# Designing an antibody against a Flavobacterium response regulator

The target was a response regulator from Flavobacterium, possibly a single domain of it: MAVILEKTKILVYDKSGVFLRYFTKGISDCDFIAFSGTEGADFSLYDYNLILFVADNEINLNEFFKLLNSRVQILFASSLKNNPEDIEELKSWFDIKFININGTKKEVILQLRFHLNQYSKKRLNAQVYI

The starting antibody Fv, numbered sequentially along each chain: VH: QVQLQESGPGLVAPSQSLSITCTVSGFSLTKHSINWVRQPPGKGLEWLGMIWASSITYYNSALKSRLSISKDNSKSQVFLKMNSLHTDDTARYYCARHNRGGMGYWGQGTTVTVSS VL: DIVLTQSPASLSASVGETVTITCRASGNAYNNLAWYQQKQGKSPQLLVYYASNLVDGVPSRFSGSGSGTQYSLKINSLQPDDFGSYYCQHVGLYSTFGGGTKLEIK

Structure prediction before any mutation:
């Protein structure tokens, strides 16, 4: 009996769109869907497997608070200089994983790939292989 | 045990300033945000503002020009200051600790009456 | 800023009845909605967070539901201790409260 896993759906906040384009080109086995912050009344975070929040110059905290939740893991992608005190309080509230965007495009994609592989291992461990 | 307690002036004249102290115990202000909420007599709750563990502050936009929130982590105290008081500022004032998606711990509140 | 319209403003119900209080948001609240109970002369107490998560120790006859712009608090099998006021709150960087619902037990 074969089990076919659907592509991982990743909701992405990226104001500039630059990292969203890098991720889409570099990772073809996931669906990256842009979060606009203007979604309608029928929008649900629970339709997505992961959330990726990009903060490359400063944290847009108004948008970030729209994405906080108790079920869907958040990958927070930012530079170290922009985050330390402002986000540390939130780490105690939620399971947030961090991606450092100070490196090259390739280094950032490798970090994202690492977290996606960990997520895929969790899904596959919950599934039966044939 | 998490506890919060407000201490304020009770009676204040119009045009003066209000200062309220929230004293906390059972947790560190370096790890938790504190919110201020007020309730006029017989009316609903109104959010005033929040101070983060990092000391960054956010204020109710309608009141922002008159509000200041600060803290002293070593004394476990958070301070609310409101300038240019009117009689409409008569209310019970609360401090509350934010946790998870809401305010899980509240002080008893302190009543402030603004009257000539 | 999200504006919350809470209804009804007041209601009366008998012990044992089930009641529902609603909270409508002016825009998507993204399930960042909390519910509070406030008894006369007391501080508010958190009942529900993230729209549907019950705080530990709150009786299971309370439940929260909803998403988007429409949220509800349901109280099954009312007890005498349940009377008081109920508030919804949109939790964000800038928080707002609903206008409240006064629940009187007959």
């Amino acid at each position: 009996m074969a089990v076919i896993l659907e592509k991982t759906k990743i909701l992405v906040y990226d104001k500039s769109g630059v990292f969203l384009r890098y991720f889409t080109k570099g990772i073809s086995d996931c669906d990256f869907i842009a979060f606009s912050g203007t979604e309608g009344a029928d929008f649900s975070l629970y339709d997505y497997n992961l959330i990726l929040f990009v903060a490359d110059n400063e944290i847009n905290l108004n948008e970030f608070f729209k994405l906080l939740n108790s079920r869907v893991q958040i990958l927070f992608a930012s530079s170290l200089k922009n985050n330390p005190e402002d986000i540390e309080e939130l780490k105690s509230w939620f399971d947030i994983k961090f991606i450092n965007i100070n490196g090259t495009k390739k280094e950032v994609i490798l970090q994202l790939r690492f977290h996606l592989n960990q997520y895929s291992k969790k899904r596959l461990n919950a599934q039966v292989y044939i | 045990q998490v506890q919060l307690q407000e201490s304020g002036p009770g009676l204040v004249a119009p045009s003066q300033s209000l200062s309220i102290t929230c004293t906390v115990s059972g947790f560190s202000l370096t790890k938790h945000s504190i919110n201020w909420v007020r309730q006029p007599p017989g009316k609903g709750l109104e959010w005033l503002g929040m101070i983060w563990a990092s000391s960054i502050t956010y204020y109710n936009s309608a009141l922002k020009s008159r509000l200041s929130i600060s803290k002293d982590n070593s004394k476990s105290q958070v301070f609310l200051k409101m300038n240019s008081l009117h009689t409409d500022d008569t209310a019970r004032y609360y401090c509350a600790r934010h946790n998870r998606g809401g305010m899980g711990y509240w002080g008893q509140g302190t009543t402030v009456t603004v009257s000539s | 800023d999200i504006v919350l319209t809470q209804s009804p403003a007041s209601l009366s119900a008998s012990v044992g009845e089930t009641v529902t209080i609603t909270c409508r948001a002016s825009g998507n609240a993204y399930n960042n909605l909390a519910w509070y109970q406030q008894k006369q002369g007391k501080s508010p107490q958190l009942l529900v967070y993230y729209a549907s998560n019950l705080v530990d120790g709150v009786p299971s006859r309370f439940s929260g539901s909803g998403s988007g712009t429409q949220y509800s608090l349901k109280i099954n099998s009312l007890q005498p201790d349940d009377f008081g006021s109920y508030y919804c709150q949109h939790v964000g960087l800038y928080s707002t409260f609903g206008g409240g619902t006064k629940l009187e037990i007959k």

Every structure and outcome here was computed, and none was measured at the bench.

## Heavy-chain serine 54 to histidine, light-chain tyrosine 30 to leucine

We begin with heavy-chain serine 54 to histidine and light-chain tyrosine 30 to leucine. Computed binding went down, and the antibody docked differently.

Ser54 had only brushed the target's Glu85 and Asp86, whereas histidine lay against Leu61, Phe65 and Asp86 and hydrogen-bonded to Asp86. But look at the light chain. Tyr30 had rested on the target's Phe35, Phe43 and Lys66, with hydrogen bonds to Glu39 and the backbone of Gly37 and Glu39. Leucine, lacking both ring and hydroxyl, merely grazed the target's Trp93. That loss probably outweighed the histidine's gains. The starting design remained the incumbent, our best so far.

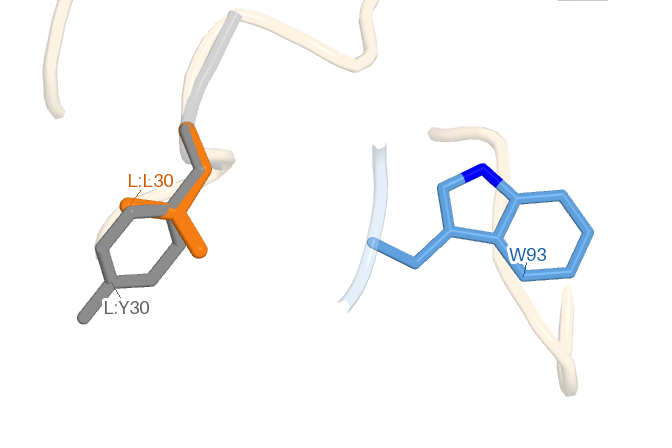
Light-chain tyrosine 30 to leucine near the target's Trp93, with the old binder overlaid on the new pose, the old side chain gray, the new one orange and target residues blue. Only one of the repeated predictions is pictured each time, with dashes for its possible hydrogen bonds; a bond that most other predictions lack is treated as absent in the text.

## Heavy-chain serine 33 to asparagine and tyrosine 58 to asparagine

With heavy-chain serine 33 to asparagine and tyrosine 58 to asparagine, predicted binding was sharply reduced.

Ser33 had hydrogen-bonded to the target's Glu89, while Tyr58 just reached its Leu61. Asparagine can donate a hydrogen bond too, but its greater length may not have fitted. The variant could not be placed reliably, so that remained a guess.

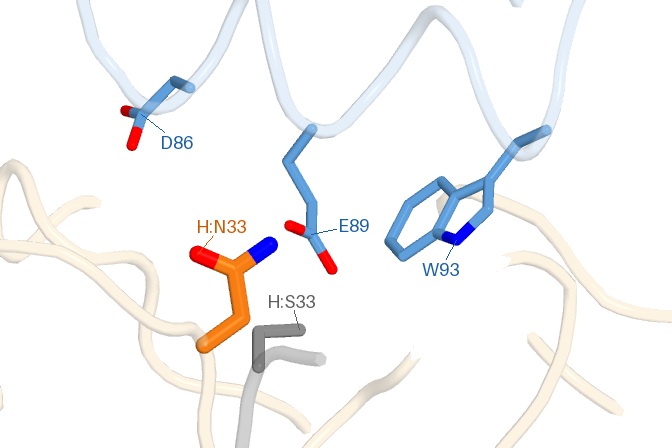
Heavy-chain serine 33 to asparagine, with the target's Asp86, Glu89 and Trp93.

## Heavy-chain serine 33 to aspartate and tryptophan 52 to arginine

Next came heavy-chain serine 33 to aspartate and tryptophan 52 to arginine. Computed binding fell steeply.

No dependable complex emerged, so we can reason only from the old contacts. Aspartate would face the like charge of the target's Glu89. Arginine would replace a broad ring that had covered the target's Leu61, Phe65 and Asp86, bringing charge to a largely oily patch. Either could have hurt.

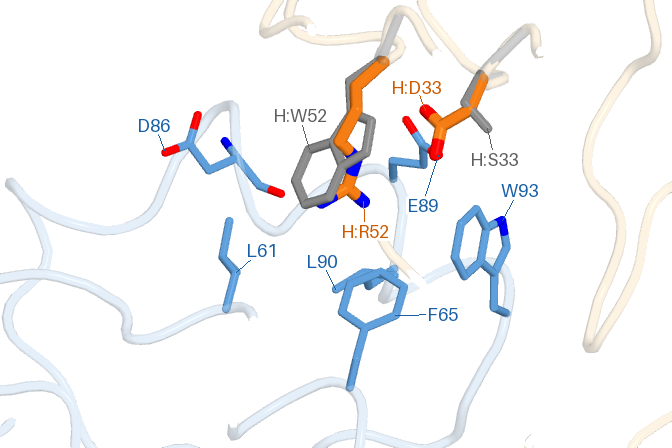
Heavy-chain tryptophan 52 to arginine and serine 33 to aspartate, overlaid on the earlier pose near the target's Leu61, Phe65, Asp86 and Glu89.

## Heavy-chain methionine 103 to phenylalanine, light-chain glycine 92 to aspartate

Pairing heavy-chain methionine 103 to phenylalanine with light-chain glycine 92 to aspartate greatly reduced predicted binding.

Met103 had no consistent contact with the target, and Gly92 only skimmed the target's Phe65. The variant's placement was uncertain, and such sparse contacts explained little. A charge beside that aromatic ring was one possible cost.

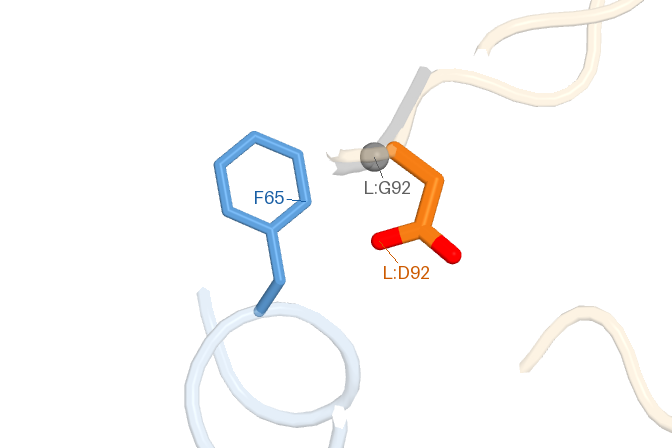
Light-chain glycine 92 to aspartate, beside the target's Phe65.

## Heavy-chain serine 54 to threonine, light-chain tyrosine 50 to isoleucine

For heavy-chain serine 54 to threonine with light-chain tyrosine 50 to isoleucine, computed binding went far down.

The serine was marginal, but Tyr50 had spread across the target's Asn69, Ser70 and Phe94. A short, branched isoleucine might not span that surface, although no trustworthy structure was available to check.

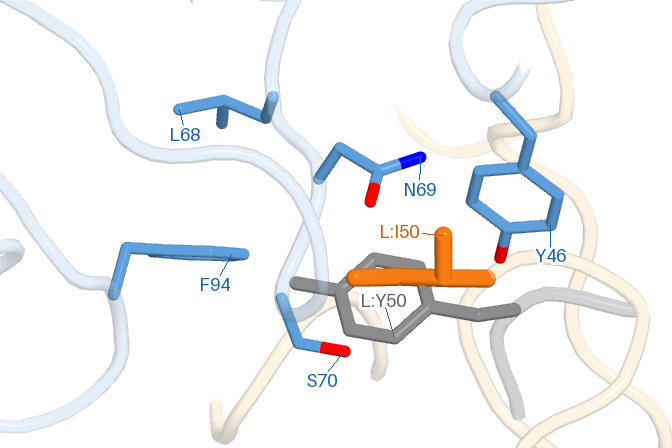
Light-chain tyrosine 50 to isoleucine, with the target's Leu68, Asn69, Ser70 and Phe94.

## Light-chain tyrosine 30 to lysine and leucine 93 to tyrosine

Light-chain tyrosine 30 to lysine, together with leucine 93 to tyrosine, left predicted binding much reduced.

The docking became unclear. Lysine could in principle pair with the target's Glu39, but it offered no ring for Phe35 and Phe43, and the target's own Lys66 stood nearby. Meanwhile Leu93 had nestled against the target's Leu61, Asn62 and Phe65, where tyrosine may have been too large.

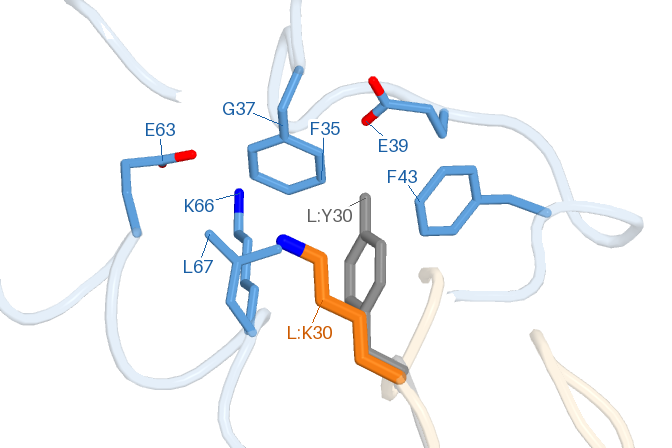
Light-chain tyrosine 30 to lysine, overlaid on the earlier pose among the target's Phe35, Glu39, Phe43 and Lys66.

## Heavy-chain histidine 32 to asparagine, light-chain leucine 93 to tyrosine

Now take heavy-chain histidine 32 to asparagine with light-chain leucine 93 to tyrosine. Computed binding went down.

Again the antibody found no settled position. His32 had made only glancing contact with the target's Glu89, so suspicion fell on the loss of Leu93's close fit, though neither mutation was tested alone.

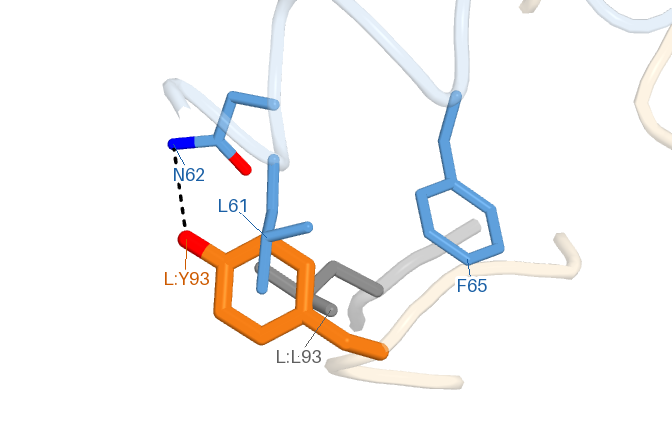
Light-chain leucine 93 to tyrosine, with the target's Leu61, Asn62 and Phe65.

## Heavy-chain histidine 32 to asparagine and histidine 98 to tryptophan

When heavy-chain histidine 32 to asparagine was combined with histidine 98 to tryptophan, predicted binding dropped a long way.

His98 had leaned on the target's Trp93. A larger ring can offer more stacking surface, but only if there is room. Crowding was plausible, though the modelled complex was too uncertain to show it or to clear Asn32.

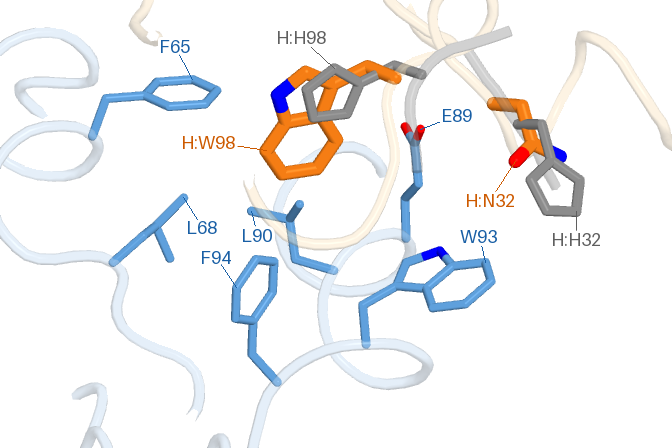
Heavy-chain histidine 98 to tryptophan and histidine 32 to asparagine, near the target's Phe65, Glu89, Trp93 and Phe94.

## Light-chain tyrosine 30 to leucine and leucine 93 to isoleucine

Computed binding went down heavily with light-chain tyrosine 30 to leucine and leucine 93 to isoleucine.

Both replacements were hydrophobic, yet no reliable arrangement appeared. Leucine could not supply Tyr30's hydrogen bonds around the target's Glu39. Isoleucine branches closer to the backbone than leucine and may have sat differently against the target's Leu61 and Phe65.

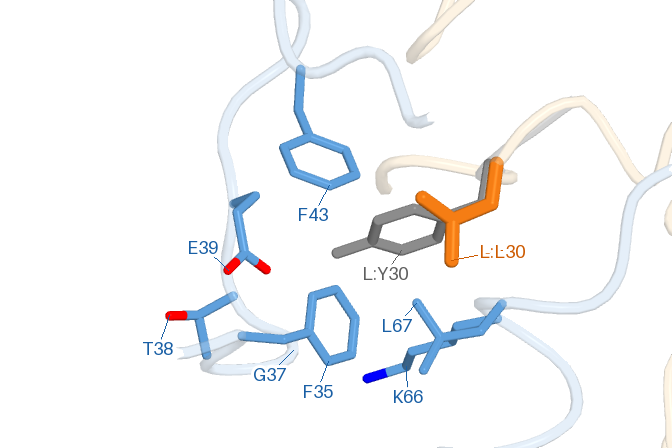
Light-chain tyrosine 30 to leucine, overlaid on the earlier pose near the target's Phe35, Gly37, Glu39, Phe43 and Lys66.

## Heavy-chain histidine 98 to aspartate, light-chain glycine 92 to aspartate

Heavy-chain histidine 98 to aspartate and light-chain glycine 92 to aspartate together reduced predicted binding severely.

The original residues had adjoined the target's Trp93 and Phe65, respectively. Carboxylates are costly to strip of water and make poor partners for aromatic faces, and this site was already acidic. That was a likely explanation, but the docking was unresolved.

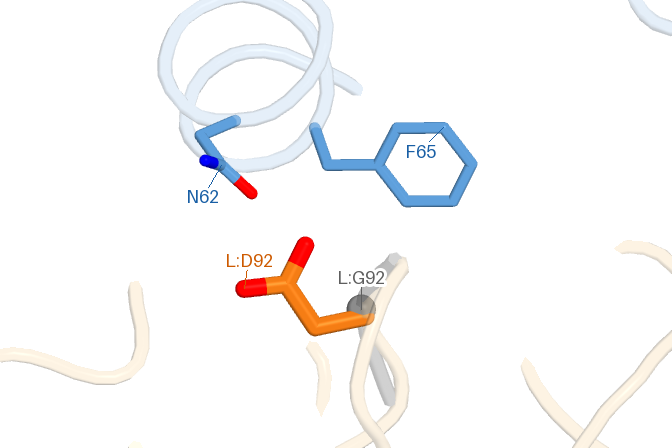
Light-chain glycine 92 to aspartate, overlaid on the earlier pose by the target's Asn62 and Phe65.

## Light-chain asparagine 28 to histidine and leucine 93 to lysine

The variant with light-chain asparagine 28 to histidine and leucine 93 to lysine showed a large fall in computed binding.

Asn28 had hydrogen-bonded to the backbone of the target's Gly40, a geometry histidine might not reproduce. Lysine would bring charge against the target's Leu61 and Phe65. With no credible placement, we could not apportion the loss.

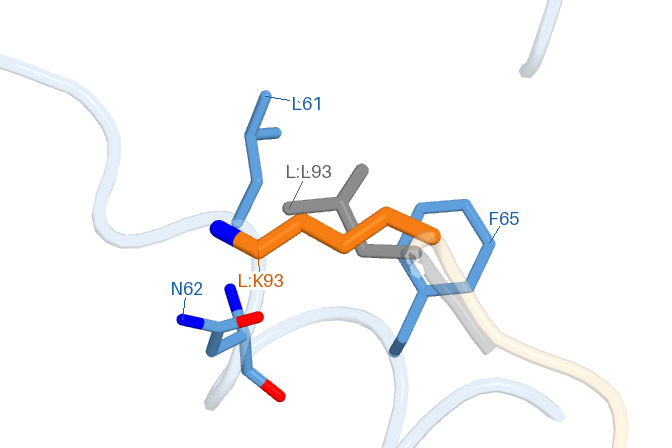
Light-chain leucine 93 to lysine, overlaid on the earlier pose with the target's Leu61, Asn62 and Phe65.

## Light-chain glycine 92 to tryptophan and leucine 93 to methionine

Consider light-chain glycine 92 to tryptophan with leucine 93 to methionine. Predicted binding was reduced, and the antibody adopted another pose.

Trp92 met the target's Phe94. Met93 kept contact with the target's Phe65 but exchanged Leu61 and Asn62 for Leu68, Trp93 and Phe94. These were reasonable hydrophobic pairings, but they apparently did not repay the rearrangement. The starting design was still the incumbent.

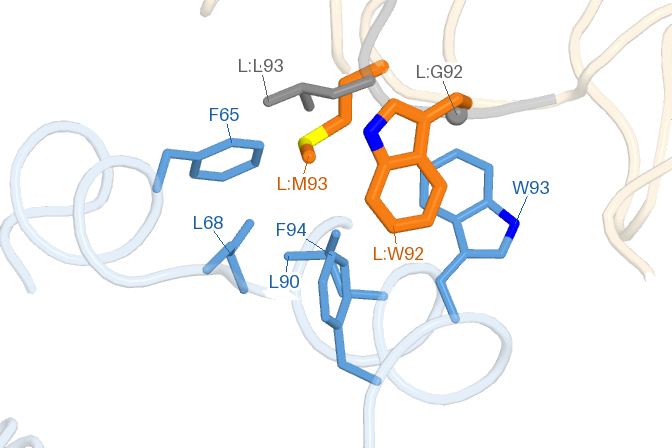
Light-chain leucine 93 to methionine and glycine 92 to tryptophan, with the old binder overlaid on the new pose near the target's Phe65, Leu68, Trp93 and Phe94.

## Heavy-chain glycine 101 to leucine and methionine 103 to leucine

With heavy-chain glycine 101 to leucine and methionine 103 to leucine, computed binding went up.

Gly101 had made no lasting contact. Leucine reached the target's Phe65, Leu68 and Phe94, covering an oily patch that glycine had no side chain to fill. Position 103 stayed out of contact, so Leu101 was the likelier contributor, although Leu103 could have helped shape the loop.

Elsewhere, heavy-chain Arg100 settled against the target's Trp93, and the backbone of heavy-chain Ser54 hydrogen-bonded to its Asp86. Heavy-chain Ala53 lost its backbone bond to the target's Glu89, and light-chain Tyr50 slipped off the target's Ser70. Both leucines were carried forward in the new incumbent.

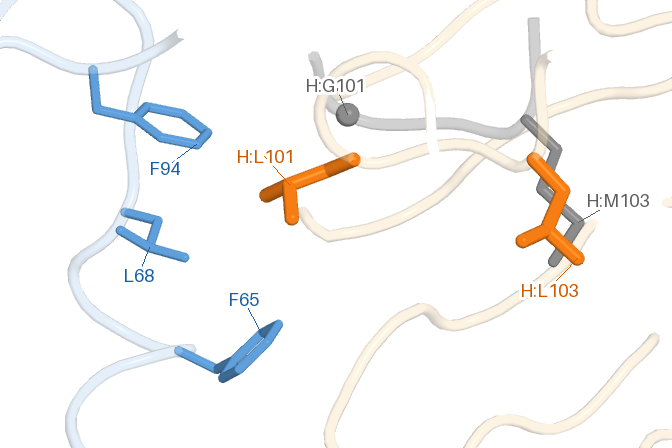
Heavy-chain glycine 101 to leucine and methionine 103 to leucine, with the target's Phe65, Leu68 and Phe94.

## Light-chain asparagine 32 to aspartate and glycine 92 to asparagine

On that background, light-chain asparagine 32 to aspartate and glycine 92 to asparagine cut predicted binding drastically.

Asn32 had hydrogen-bonded to the backbone of the target's Phe65. If its amide was donating to the carbonyl, aspartate could not substitute despite its similar shape. The complex was poorly defined, leaving Asn92's role unknown.

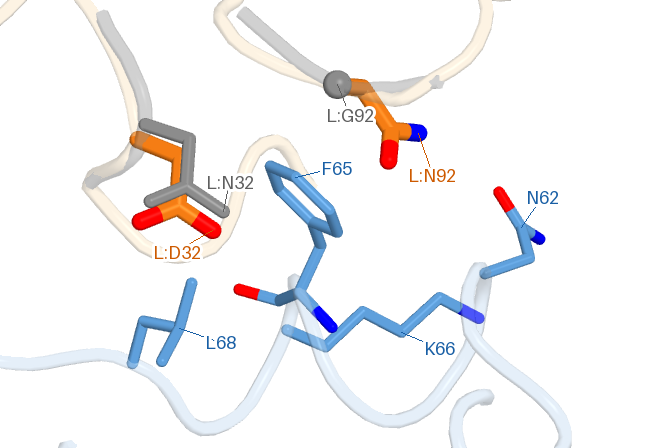
Light-chain asparagine 32 to aspartate and glycine 92 to asparagine, overlaid on the earlier pose near the target's Asn62, Phe65 and Lys66.

## Heavy-chain alanine 53 to leucine, light-chain glycine 92 to threonine

Predicted binding was improved by heavy-chain alanine 53 to leucine with light-chain glycine 92 to threonine.

Ala53 had hovered at the target's Glu85 and Asp86, while leucine lay along Glu88 and Glu89. Remember that a glutamate has a nonpolar stem on which leucine can rest. Thr92 only lightly touched the target's Asn62 and Phe65, though it showed that glycine was not required there.

The heavy chain also adjusted. Lys31 came against the target's Glu88, His32 hydrogen-bonded to Glu89, and Trp52 traded packing on Asp86 for Leu61. Ser54 gave up its hydrogen bonding to the target's Asp86. The gain may have come from this closer grip on the glutamates. Both mutations entered the incumbent.

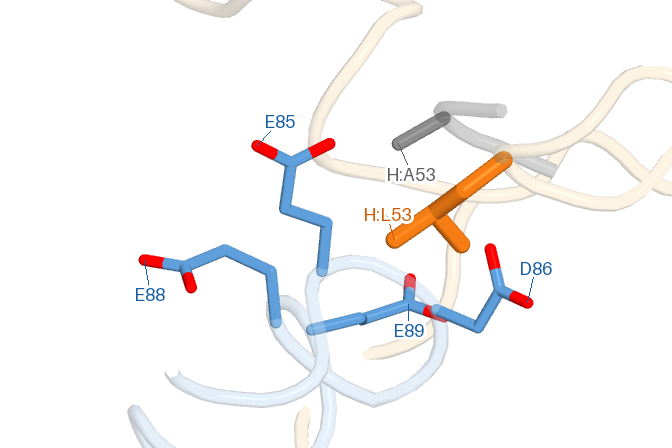
Heavy-chain alanine 53 to leucine, with the target's Glu85, Asp86, Glu88 and Glu89.

## Heavy-chain isoleucine 56 to threonine and histidine 98 to arginine

Heavy-chain isoleucine 56 to threonine plus histidine 98 to arginine sent computed binding down.

Arg98 kept histidine's contact with the target's Trp93, formed a salt bridge with Glu89 and hydrogen-bonded to Ser92. Thr56 grazed the target's Asp86, where isoleucine had made no regular contact. But the pose shifted. Heavy-chain Met50 gained contact with the target's Trp93, and Trp52 and the Leu53 backbone engaged Glu89, while Lys31 left Glu88 and His32 let go of Glu89. The salt bridge may have displaced a better arrangement, and the incumbent stood.

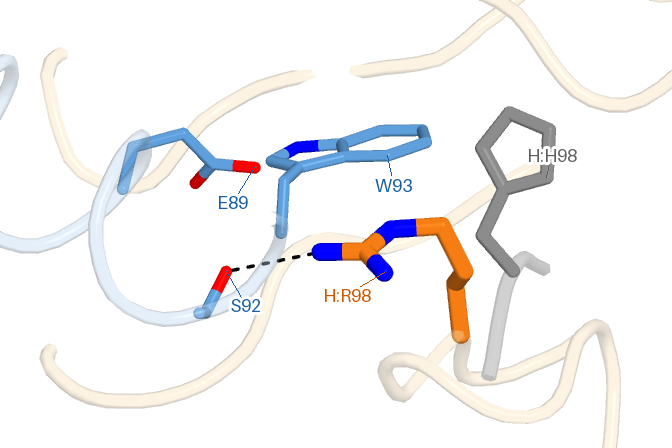
Heavy-chain histidine 98 to arginine, with the target's Glu89, Ser92 and Trp93.

## Heavy-chain isoleucine 56 to threonine, light-chain asparagine 53 to leucine

Under heavy-chain isoleucine 56 to threonine and light-chain asparagine 53 to leucine, predicted binding was greatly reduced.

Ile56 had no persistent contact, Asn53 scarcely reached the target's Ser70, and the variant could not be docked with confidence. The contacts did not explain the result. Because Thr56 also accompanied Arg98, it may have contributed to that loss too.

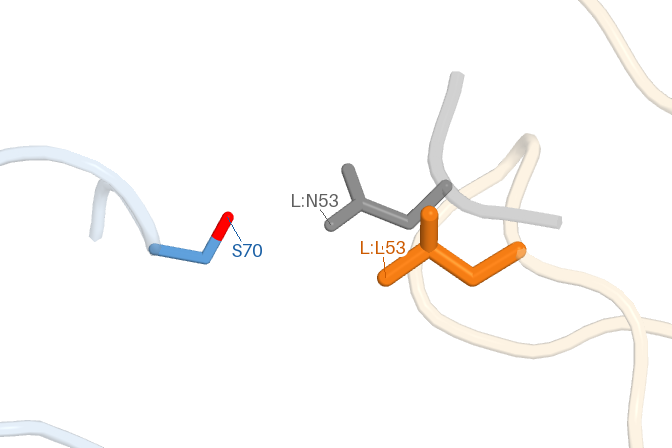
Light-chain asparagine 53 to leucine, beside the target's Ser70.

## What this target wants

The best design carried heavy-chain alanine 53 to leucine, glycine 101 to leucine and methionine 103 to leucine, plus light-chain glycine 92 to threonine. Its predicted binding was greatly improved over the start, with moderate confidence in the interface.

Its sequence was: VH: QVQLQESGPGLVAPSQSLSITCTVSGFSLTKHSINWVRQPPGKGLEWLGMIWLSSITYYNSALKSRLSISKDNSKSQVFLKMNSLHTDDTARYYCARHNRLGLGYWGQGTTVTVSS VL: DIVLTQSPASLSASVGETVTITCRASGNAYNNLAWYQQKQGKSPQLLVYYASNLVDGVPSRFSGSGSGTQYSLKINSLQPDDFGSYYCQHVTLYSTFGGGTKLEIK

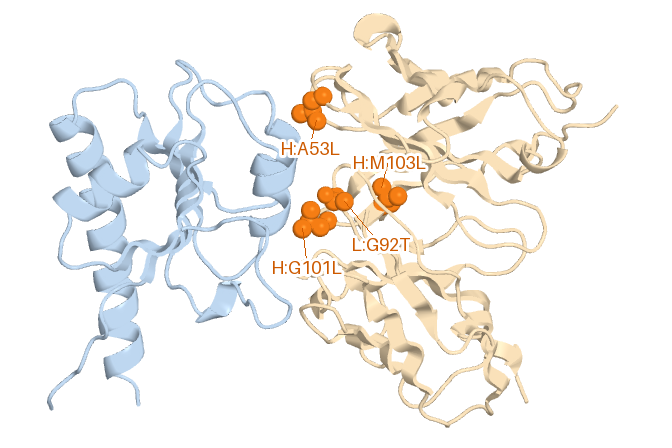
The whole final complex, with the target pale blue, the binder pale orange and side chains that differ from the start as orange spheres.

So what did the predictions favor? First, hydrophobic cover around the target's Phe65: heavy-chain Trp52 and light-chain Leu93 on the Leu61 side, and heavy-chain Leu101 toward Leu68 and Phe94. Heavy-chain His98 and Arg100 flanked the target's Trp93.

Second, they favored well-placed polar groups. At the target's Glu88 and Glu89, heavy-chain Ser33 and His32 supplied hydrogen bonds, while Lys31 and Leu53 supplied packing. Light-chain Tyr30 offered both a ring for the target's Phe35 and Phe43 and hydrogen bonding around Glu39. Light-chain Asn28, Asn32 and Tyr50 bonded to the target's backbone at Gly40, Phe65 and Leu68, respectively.

Mutations always came in pairs, so the warnings are tentative. The predictions disfavored new aspartates, replacements for light-chain Tyr30, Leu93 or heavy-chain His98, and new contacts won by moving the whole antibody. They favored keeping the established anchors and growing small residues beside them, here glycine and alanine to leucine, to reach uncovered surface.